# A minibinder against an actinomycete alpha/beta hydrolase

The target is an alpha/beta hydrolase family protein from Actinomycetes, possibly a single domain of a longer chain.

Target sequence: MARVLGIHGIAQQYKGGPQLTNLWWLAMRGGLEVAGHREVADRLKDSDVRVAFYGDLFRPAGSMAGGGPPYTAADIRPGPERDLLQAWYAQAVEQEPGLGPPEGSMGPGTVAVQVMLEKLLHSKTFAGVARRALVGDLKQVTAFLTDPGIKDRVLERTAAEVTEDTRAVIGHSLGSVVAYEYLARSAPPQVELLITVGSPLGMPNLVFDRLTPAPADGQGAWPGTVARWVNIADKNDTVALRKQLAPLFPPPDGTPPVEDHLVDNGKDPHGIEPHLTSRPAGQALADLL

Starting binder, 80 residues: MILLEKEFTDLDEMKEWGKKYIEENELTVLGKLSQDDIKHNGATNIDVYALSDGTTLVERRFEDGRLRATVTDEPIEAFI

Predicted structure:
Amino acid sequence: MARVLGIHGIAQQYKGGPQLTNLWWLAMRGGLEVAGHREVADRLKDSDVRVAFYGDLFRPAGSMAGGGPPYTAADIRPGPERDLLQAWYAQAVEQEPGLGPPEGSMGPGTVAVQVMLEKLLHSKTFAGVARRALVGDLKQVTAFLTDPGIKDRVLERTAAEVTEDTRAVIGHSLGSVVAYEYLARSAPPQVELLITVGSPLGMPNLVFDRLTPAPADGQGAWPGTVARWVNIADKNDTVALRKQLAPLFPPPDGTPPVEDHLVDNGKDPHGIEPHLTSRPAGQALADLL
Amino acid sequence: MILLEKEFTDLDEMKEWGKKYIEENELTVLGKLSQDDIKHNGATNIDVYALSDGTTLVERRFEDGRLRATVTDEPIEAFI
């Protein structure tokens, strides 16, 4: 039975389940080696790792594998979807000014949806992501946070993957939001460690303020009974625009605060592989395993 | 402003010193921010602890092998 449960982010939905699990397993071993724990890496079997996959819940019936629906900018609806695109675009411009509008013309908030989408697709965060996949990402994040039926089905899928052997949950991107809400709802006592990577949990209004349980006075609830929360964010990752989660999620008495880590993932700021192959990820897993 | 600063030659010694400093001053860690393998002014790893008295403990590892712990009145956000 798997000791580590991964919950994948949206940009990873086009890999098959076994391929995705193998990717996570190998990257985790890499992180353990980078952190100086090769003995743990050598003992970590592929059967110790499972990745919950829920991207299929968002595909139209009968669609071709890979790529998802042929979404375009026209499919981005007003409201939360557009607001999320705008927030990611604004963050990308802050990190990569060349993506922004010409000097003296207009601010990021007045840029057309199609332009924001195309510029964001050229950012480091979304390099290599197809247009339809990014639009799908926007829709899936907003659907999880705004549609109780979708949320319940995703959380039920997640709960089905947690066993008595599960010690750690690792959430990537939207998967970190799923992990958070699952742990807060179910509080499985055997899960000791939460690792969030590339996490949008701190994004104001669009994610943080829509979480369940609802934040109070700017303070989010601790995710159930986990003893340790390690948060890893790349400095250039527009999805993880709030790098520090500790101020937002105060721990219960006797529990240490969120451990926030900044990393440099190079050409792949948001990717799961460089986050898992990072020293802080490897160290957190070694301390547990 | 630097309130206290100490140099070390052994990483475990610096980490133990930091733990003792926090314990002896009856402080609580309110947050931790680490920069992992991000180069800044010769430092490659920085562990920053926001403390309950409003001070910040910064533990630095440099490319040349130097180790330095600093207690400062600057907030943790200054080290992002």

The site centers on a target strand running from Glu259 to Val263, with Arg279 and Pro280 in a nearby helix and Gln244 in a loop. The binder lays its second strand, residues 32 to 36, alongside the target's and pairs with it through backbone hydrogen bonds.

All structures and binding effects here are predicted by computation, and none has been measured in a laboratory. Each design mutates the best binder so far, called the parent sequence, and is compared with it.

## The paired strand and the binder's tail

Q: Would Asp36Trp with Ile80Leu tighten or loosen the grip on the target?

A: Tighten it, according to the prediction. Binder Asp36 hydrogen-bonds to target His261, pairs its backbone with Leu262 and rests against Pro280. Tryptophan keeps all of this and adds packing against His261, Val263 and Arg279. At the binder's tail, Leu80 meets target Gln244 just as isoleucine does. The broad ring is a plausible source of the gain, but the mutations arrive together, so neither can be credited alone. Both enter the parent sequence.

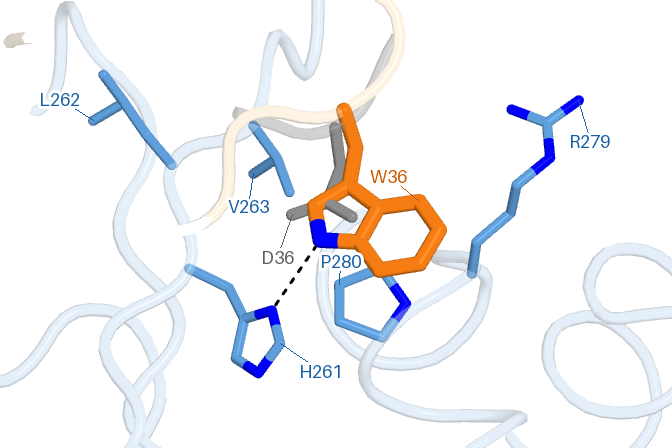
Asp36Trp beside target His261, Leu262, Val263, Arg279 and Pro280, with the old side chain in gray, the new one in orange and target residues in blue. Each close-up shows one of several predicted models, with close polar atoms joined by dashes; the description keeps to bonds found in a majority of the models.

Q: Does Ser34Leu compromise binding relative to the parent sequence?

A: Yes, it is predicted to. Like serine, leucine pairs its backbone with target Asp260 and Leu262 and lies against His261. The differences appear elsewhere. Binder Lys32 loses its backbone hydrogen bond to Asp260, and Leu80 leaves Gln244. Meanwhile, binder Leu33, Ile38 and Lys39 pick up contacts with target His261, Asp264 and Lys235, respectively. This suggests that the binder shifts and frays one end of the strand pairing. Ser34 stays.

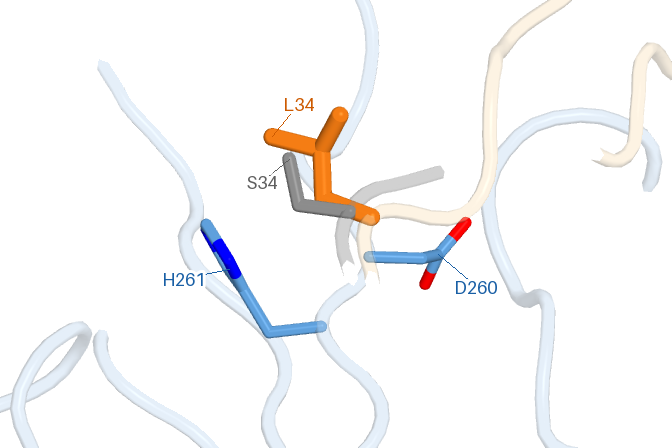
Ser34Leu with target Asp260 and His261.

Q: Can I order Glu77Asp without worrying about losing binding?

A: Yes, predicted binding holds about steady. Binder residue 77 sits in a loop and only grazes target Gln244, whichever acid it carries. Shortening so peripheral a side chain probably changes little, and the parent sequence keeps Glu77.

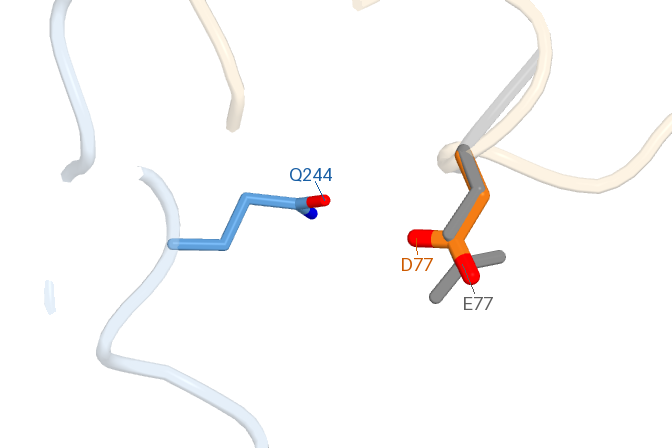
Glu77Asp near target Gln244.

Q: Would Ser34Asp with Gln35Phe strengthen or weaken the hold?

A: Weaken it greatly, in the model. Binder Asp34 retains the backbone pairing and adds a hydrogen bond to target His261, while Phe35 takes over glutamine's packing on Leu262. Binder Ile38 also gains a contact with Asp264. These contacts do not explain the drop. The new negative charge may be unwelcome near target Glu259 and Asp260, or the phenyl ring may fit poorly, and this design cannot separate the two. Neither mutation is kept.

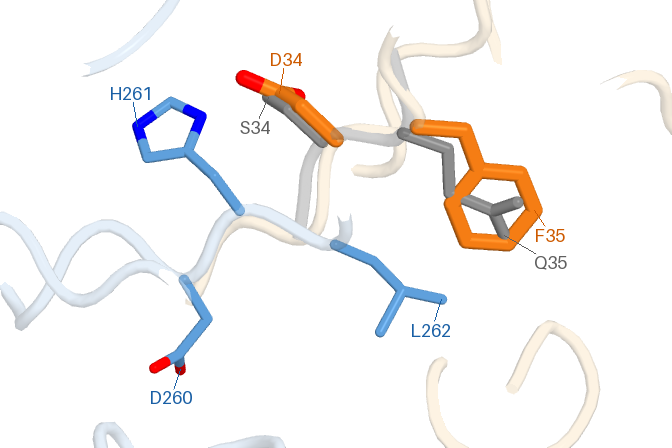
Ser34Asp and Gln35Phe along target Asp260, His261 and Leu262.

## Beside the target's helix

Q: Does Trp36His cost the binder any affinity?

A: No, it is a predicted improvement. Histidine preserves the hydrogen bond to target His261, the backbone pairing with Leu262, and the packing on His261, Val263 and Pro280. It gives up tryptophan's contact with Arg279. A compact polar ring may fit more comfortably between the target's strand and helix, so touching more residues is not always an advantage. His36 joins the parent sequence.

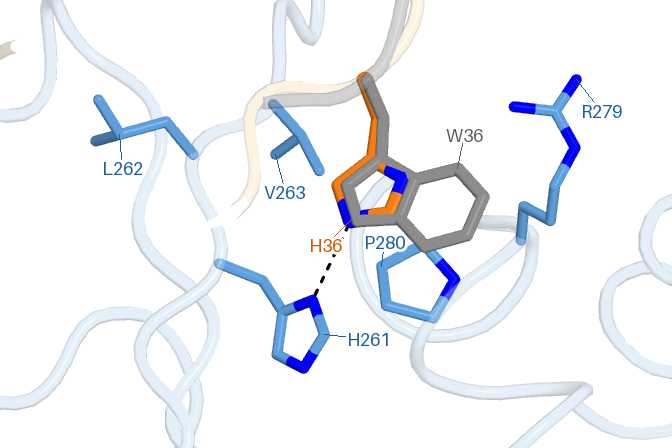
Trp36His among target His261, Leu262, Val263, Arg279 and Pro280.

Q: Can I order Asp37Tyr and expect to keep binding?

A: No, the computed binding drops. Binder Asp37, in the loop just past the strand, forms a salt bridge with target Arg279. Tyrosine packs against that arginine but has no negative charge to offer. Ring contact appears to be a poor substitute for the ion pair, and Asp37 remains.

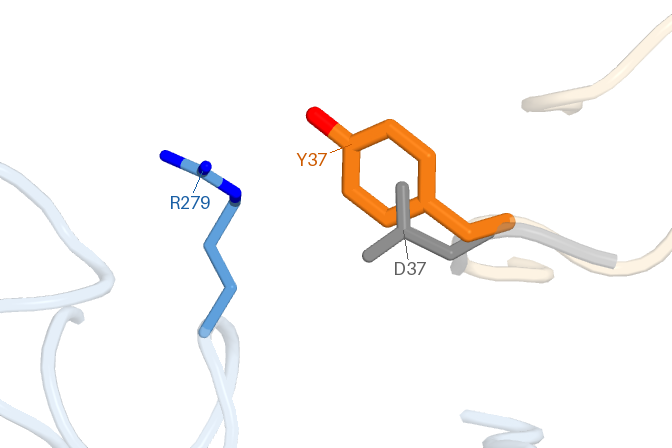
Asp37Tyr next to target Arg279.

## Around target Leu262 and Gln244

Q: Would Gln35Leu tighten or loosen the grip?

A: The model says it tightens it. Binder residue 35 lies against target Leu262 both before and after. The partner is the same, but a polar amide gives way to a hydrocarbon side chain, which probably suits this greasy neighbor better. Leu35 is carried forward.

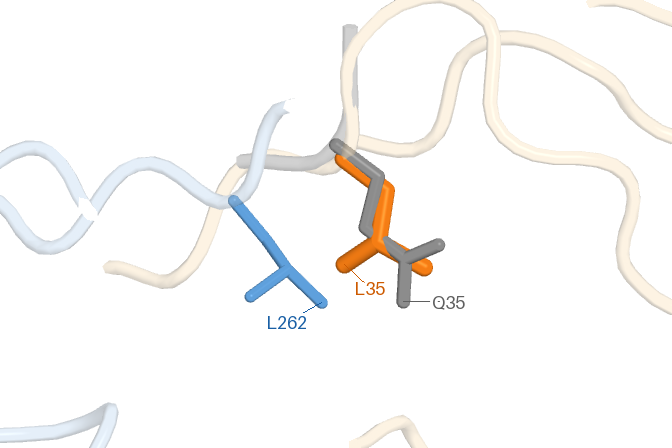
Gln35Leu against target Leu262.

Q: Does Glu77Lys compromise binding?

A: No, it roughly matches the parent sequence in the prediction. Binder Glu77 now brushes target Gln244 and Pro247, while lysine brushes only Gln244. That even a charge reversal makes so little difference suggests this position contributes little to the interface. Glu77 is retained.

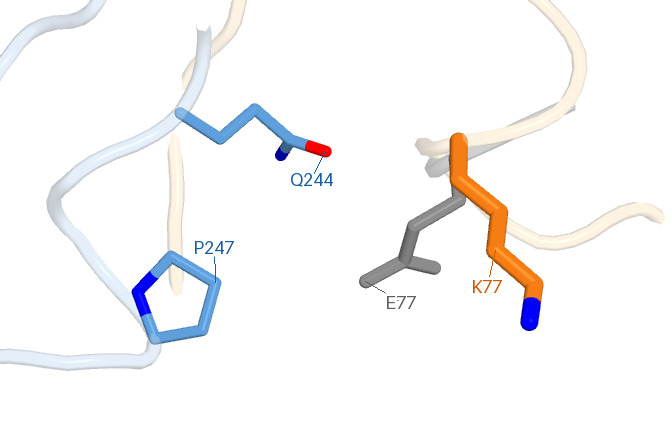
Glu77Lys near target Gln244 and Pro247.

## Around target Glu259

Q: Can I order Ser34Tyr with Ile46Thr without fear of losing binding?

A: Yes, binding is expected to improve. Binder Tyr34 keeps serine's backbone pairing and its contact with target His261, and it also reaches Glu259. Binder Lys32 now packs on Pro257 and Glu259 as well. Residue 46, in the binder's third strand, has no lasting contact with the target as either isoleucine or threonine. Tyrosine's reach is the more visible explanation, though an indirect effect of Thr46 cannot be excluded. The parent sequence takes both.

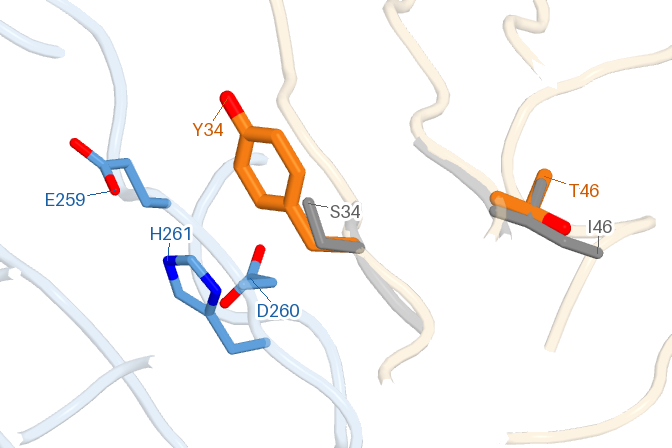
Ser34Tyr with target Glu259, Asp260 and His261.

Q: Would Lys32Arg with Leu80Glu make the hold firmer or looser?

A: Likely neither, by the prediction. Binder Arg32 keeps the backbone bond to target Asp260 and the packing on Glu259. It adds a salt bridge with Glu259 and trades packing on Pro257 for a hydrogen bond to that residue's backbone. Glu80 keeps leucine's contact with Gln244, adds a hydrogen bond to it and touches Lys243. Binder Leu33 also reaches Gln244. The new polar bonds may only repay the cost of displacing water, or the mutations may offset each other. Neither is adopted.

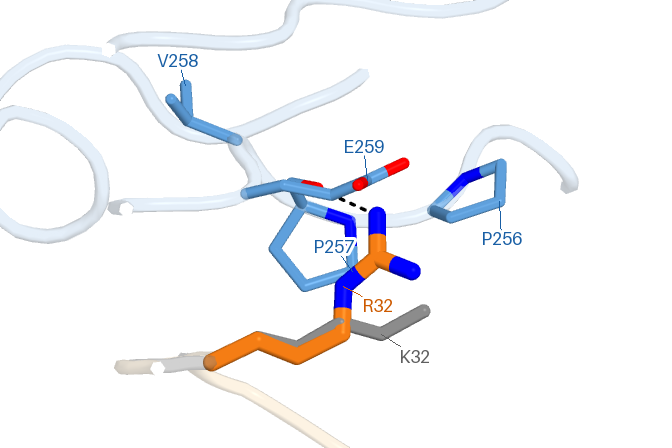
Lys32Arg beside target Pro256, Pro257, Val258 and Glu259.

Q: Does Tyr34His compromise binding relative to the parent sequence?

A: Yes, modelled binding suffers. Histidine maintains the backbone pairing with target Asp260 and Leu262 and still lies against His261, but it no longer reaches Glu259. Because Thr46 is present in both binders, this comparison supports a contribution from tyrosine itself, perhaps through its longer reach. Tyr34 stays.

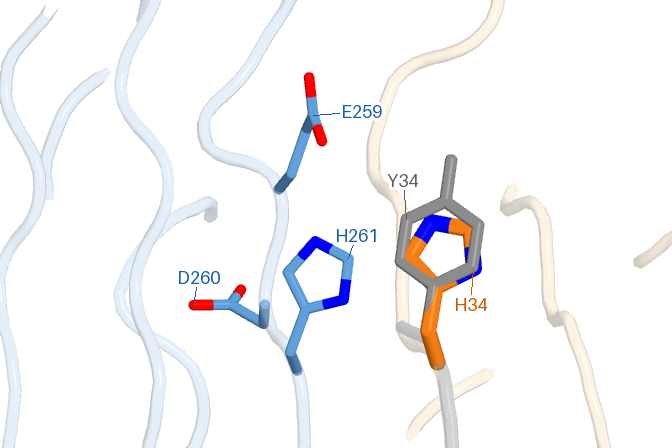
Tyr34His with target Glu259, Asp260 and His261.

## The binder's tail and the turn out of the strand

Q: Is Leu80Phe safe to order if I want to preserve binding?

A: No, predicted binding falls. Leucine and phenylalanine both pack on target Gln244, so the contacts offer no clear reason. A bulky, rigid ring may sit less easily against this polar loop. The parent sequence keeps Leu80.

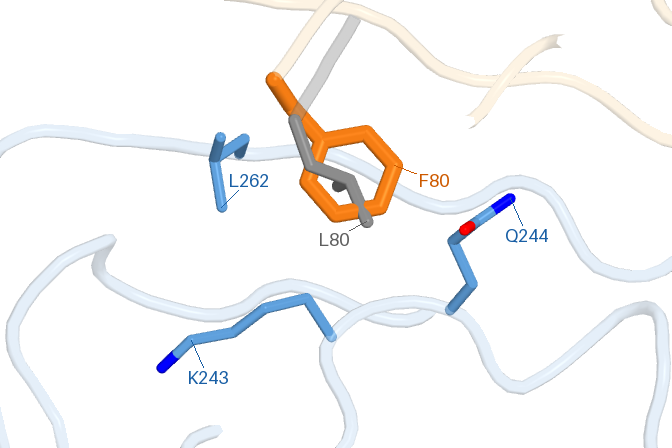
Leu80Phe near target Lys243, Gln244 and Leu262.

Q: Would His36Ser tighten or loosen the grip on the target?

A: It is predicted to loosen it sharply. Serine retains the backbone pairing with target Leu262 and the contact with Pro280, but loses the hydrogen bond to His261 and the packing on His261 and Val263. It seems too short to bridge these residues, and backbone pairing does not appear to make up the loss. His36 stays.

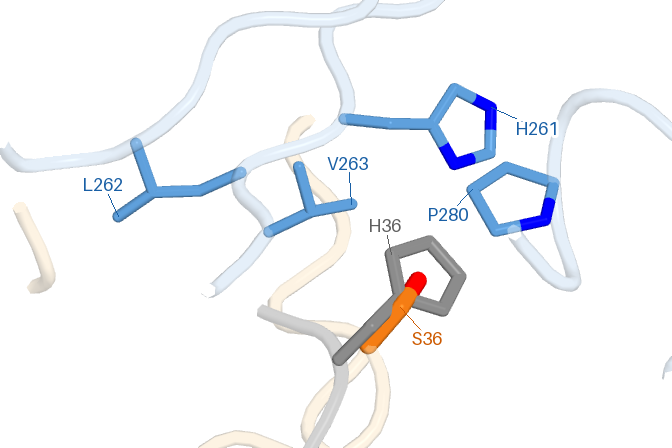
His36Ser with target His261, Leu262, Val263 and Pro280.

Q: Does Ile38Asn with Glu77Ala compromise binding?

A: Yes, and the computed loss is large. Binder Ile38 packs on target Leu262 and Val263, whereas asparagine makes no stable contact. The neighboring salt bridge from binder Asp37 to Arg279 also disappears. Ala77, like glutamate, only skims Gln244. Since the other mutations at 77 have little effect, losing the hydrophobic anchor at 38 is the likelier cause, although it is not tested alone. Both mutations are dropped.

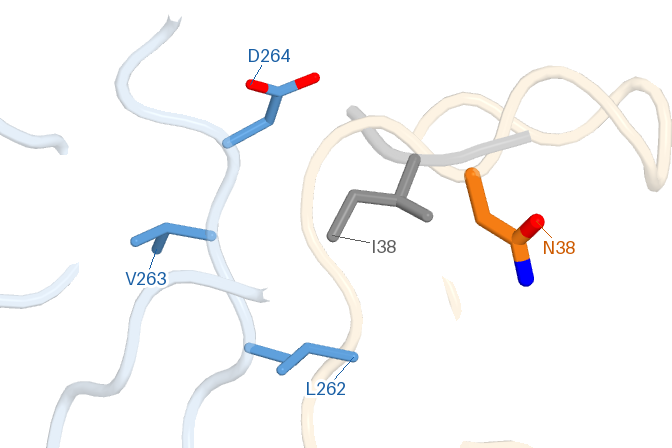
Ile38Asn beside target Leu262, Val263 and Asp264.

## What this target wants from a binder

The best design overall carries Ser34Tyr, Gln35Leu, Asp36His, Ile46Thr and Ile80Leu. It is predicted to bind far better than the starting binder, and its interface is modelled with confidence.

Final sequence: MILLEKEFTDLDEMKEWGKKYIEENELTVLGKLYLHDIKHNGATNTDVYALSDGTTLVERRFEDGRLRATVTDEPIEAFL

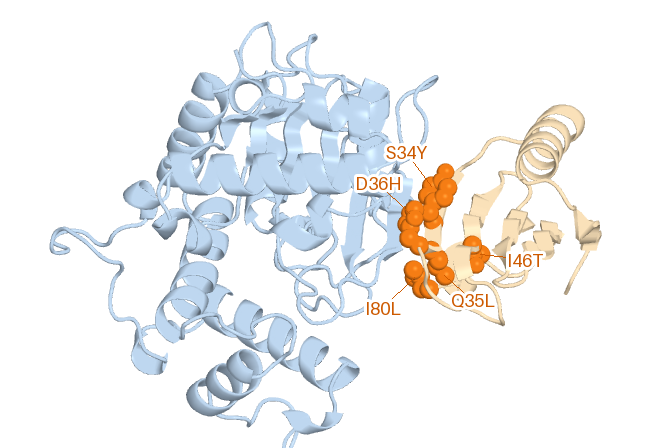
The whole final complex, with the target in pale blue, the binder in pale orange and the side chains that differ from the start as orange spheres.

The predictions favor a binder strand whose backbone, at positions 32, 34 and 36, pairs with target Asp260 and Leu262. Along it, they favor tyrosine at 34 to span Glu259 and His261, and leucine at 35 against Leu262. At 36 they favor histidine, a compact ring that hydrogen-bonds to His261 while packing on Val263 and Pro280. In the following loop, they favor an acid at 37 for Arg279 and, less certainly, a hydrophobic side chain at 38 for Leu262 and Val263. Leucine serves at 80 beside Gln244, while position 77 tolerates either charge.

The predictions argue against serine at 36, tyrosine at 37, leucine or histidine at 34, and phenylalanine at 80. Asp34 with Phe35, and Asn38 with Ala77, are strongly disfavored as pairs. Extra contacts alone do not ensure better predicted binding, so the priority is to preserve the strand pairing and match each side chain to its neighbors on the target.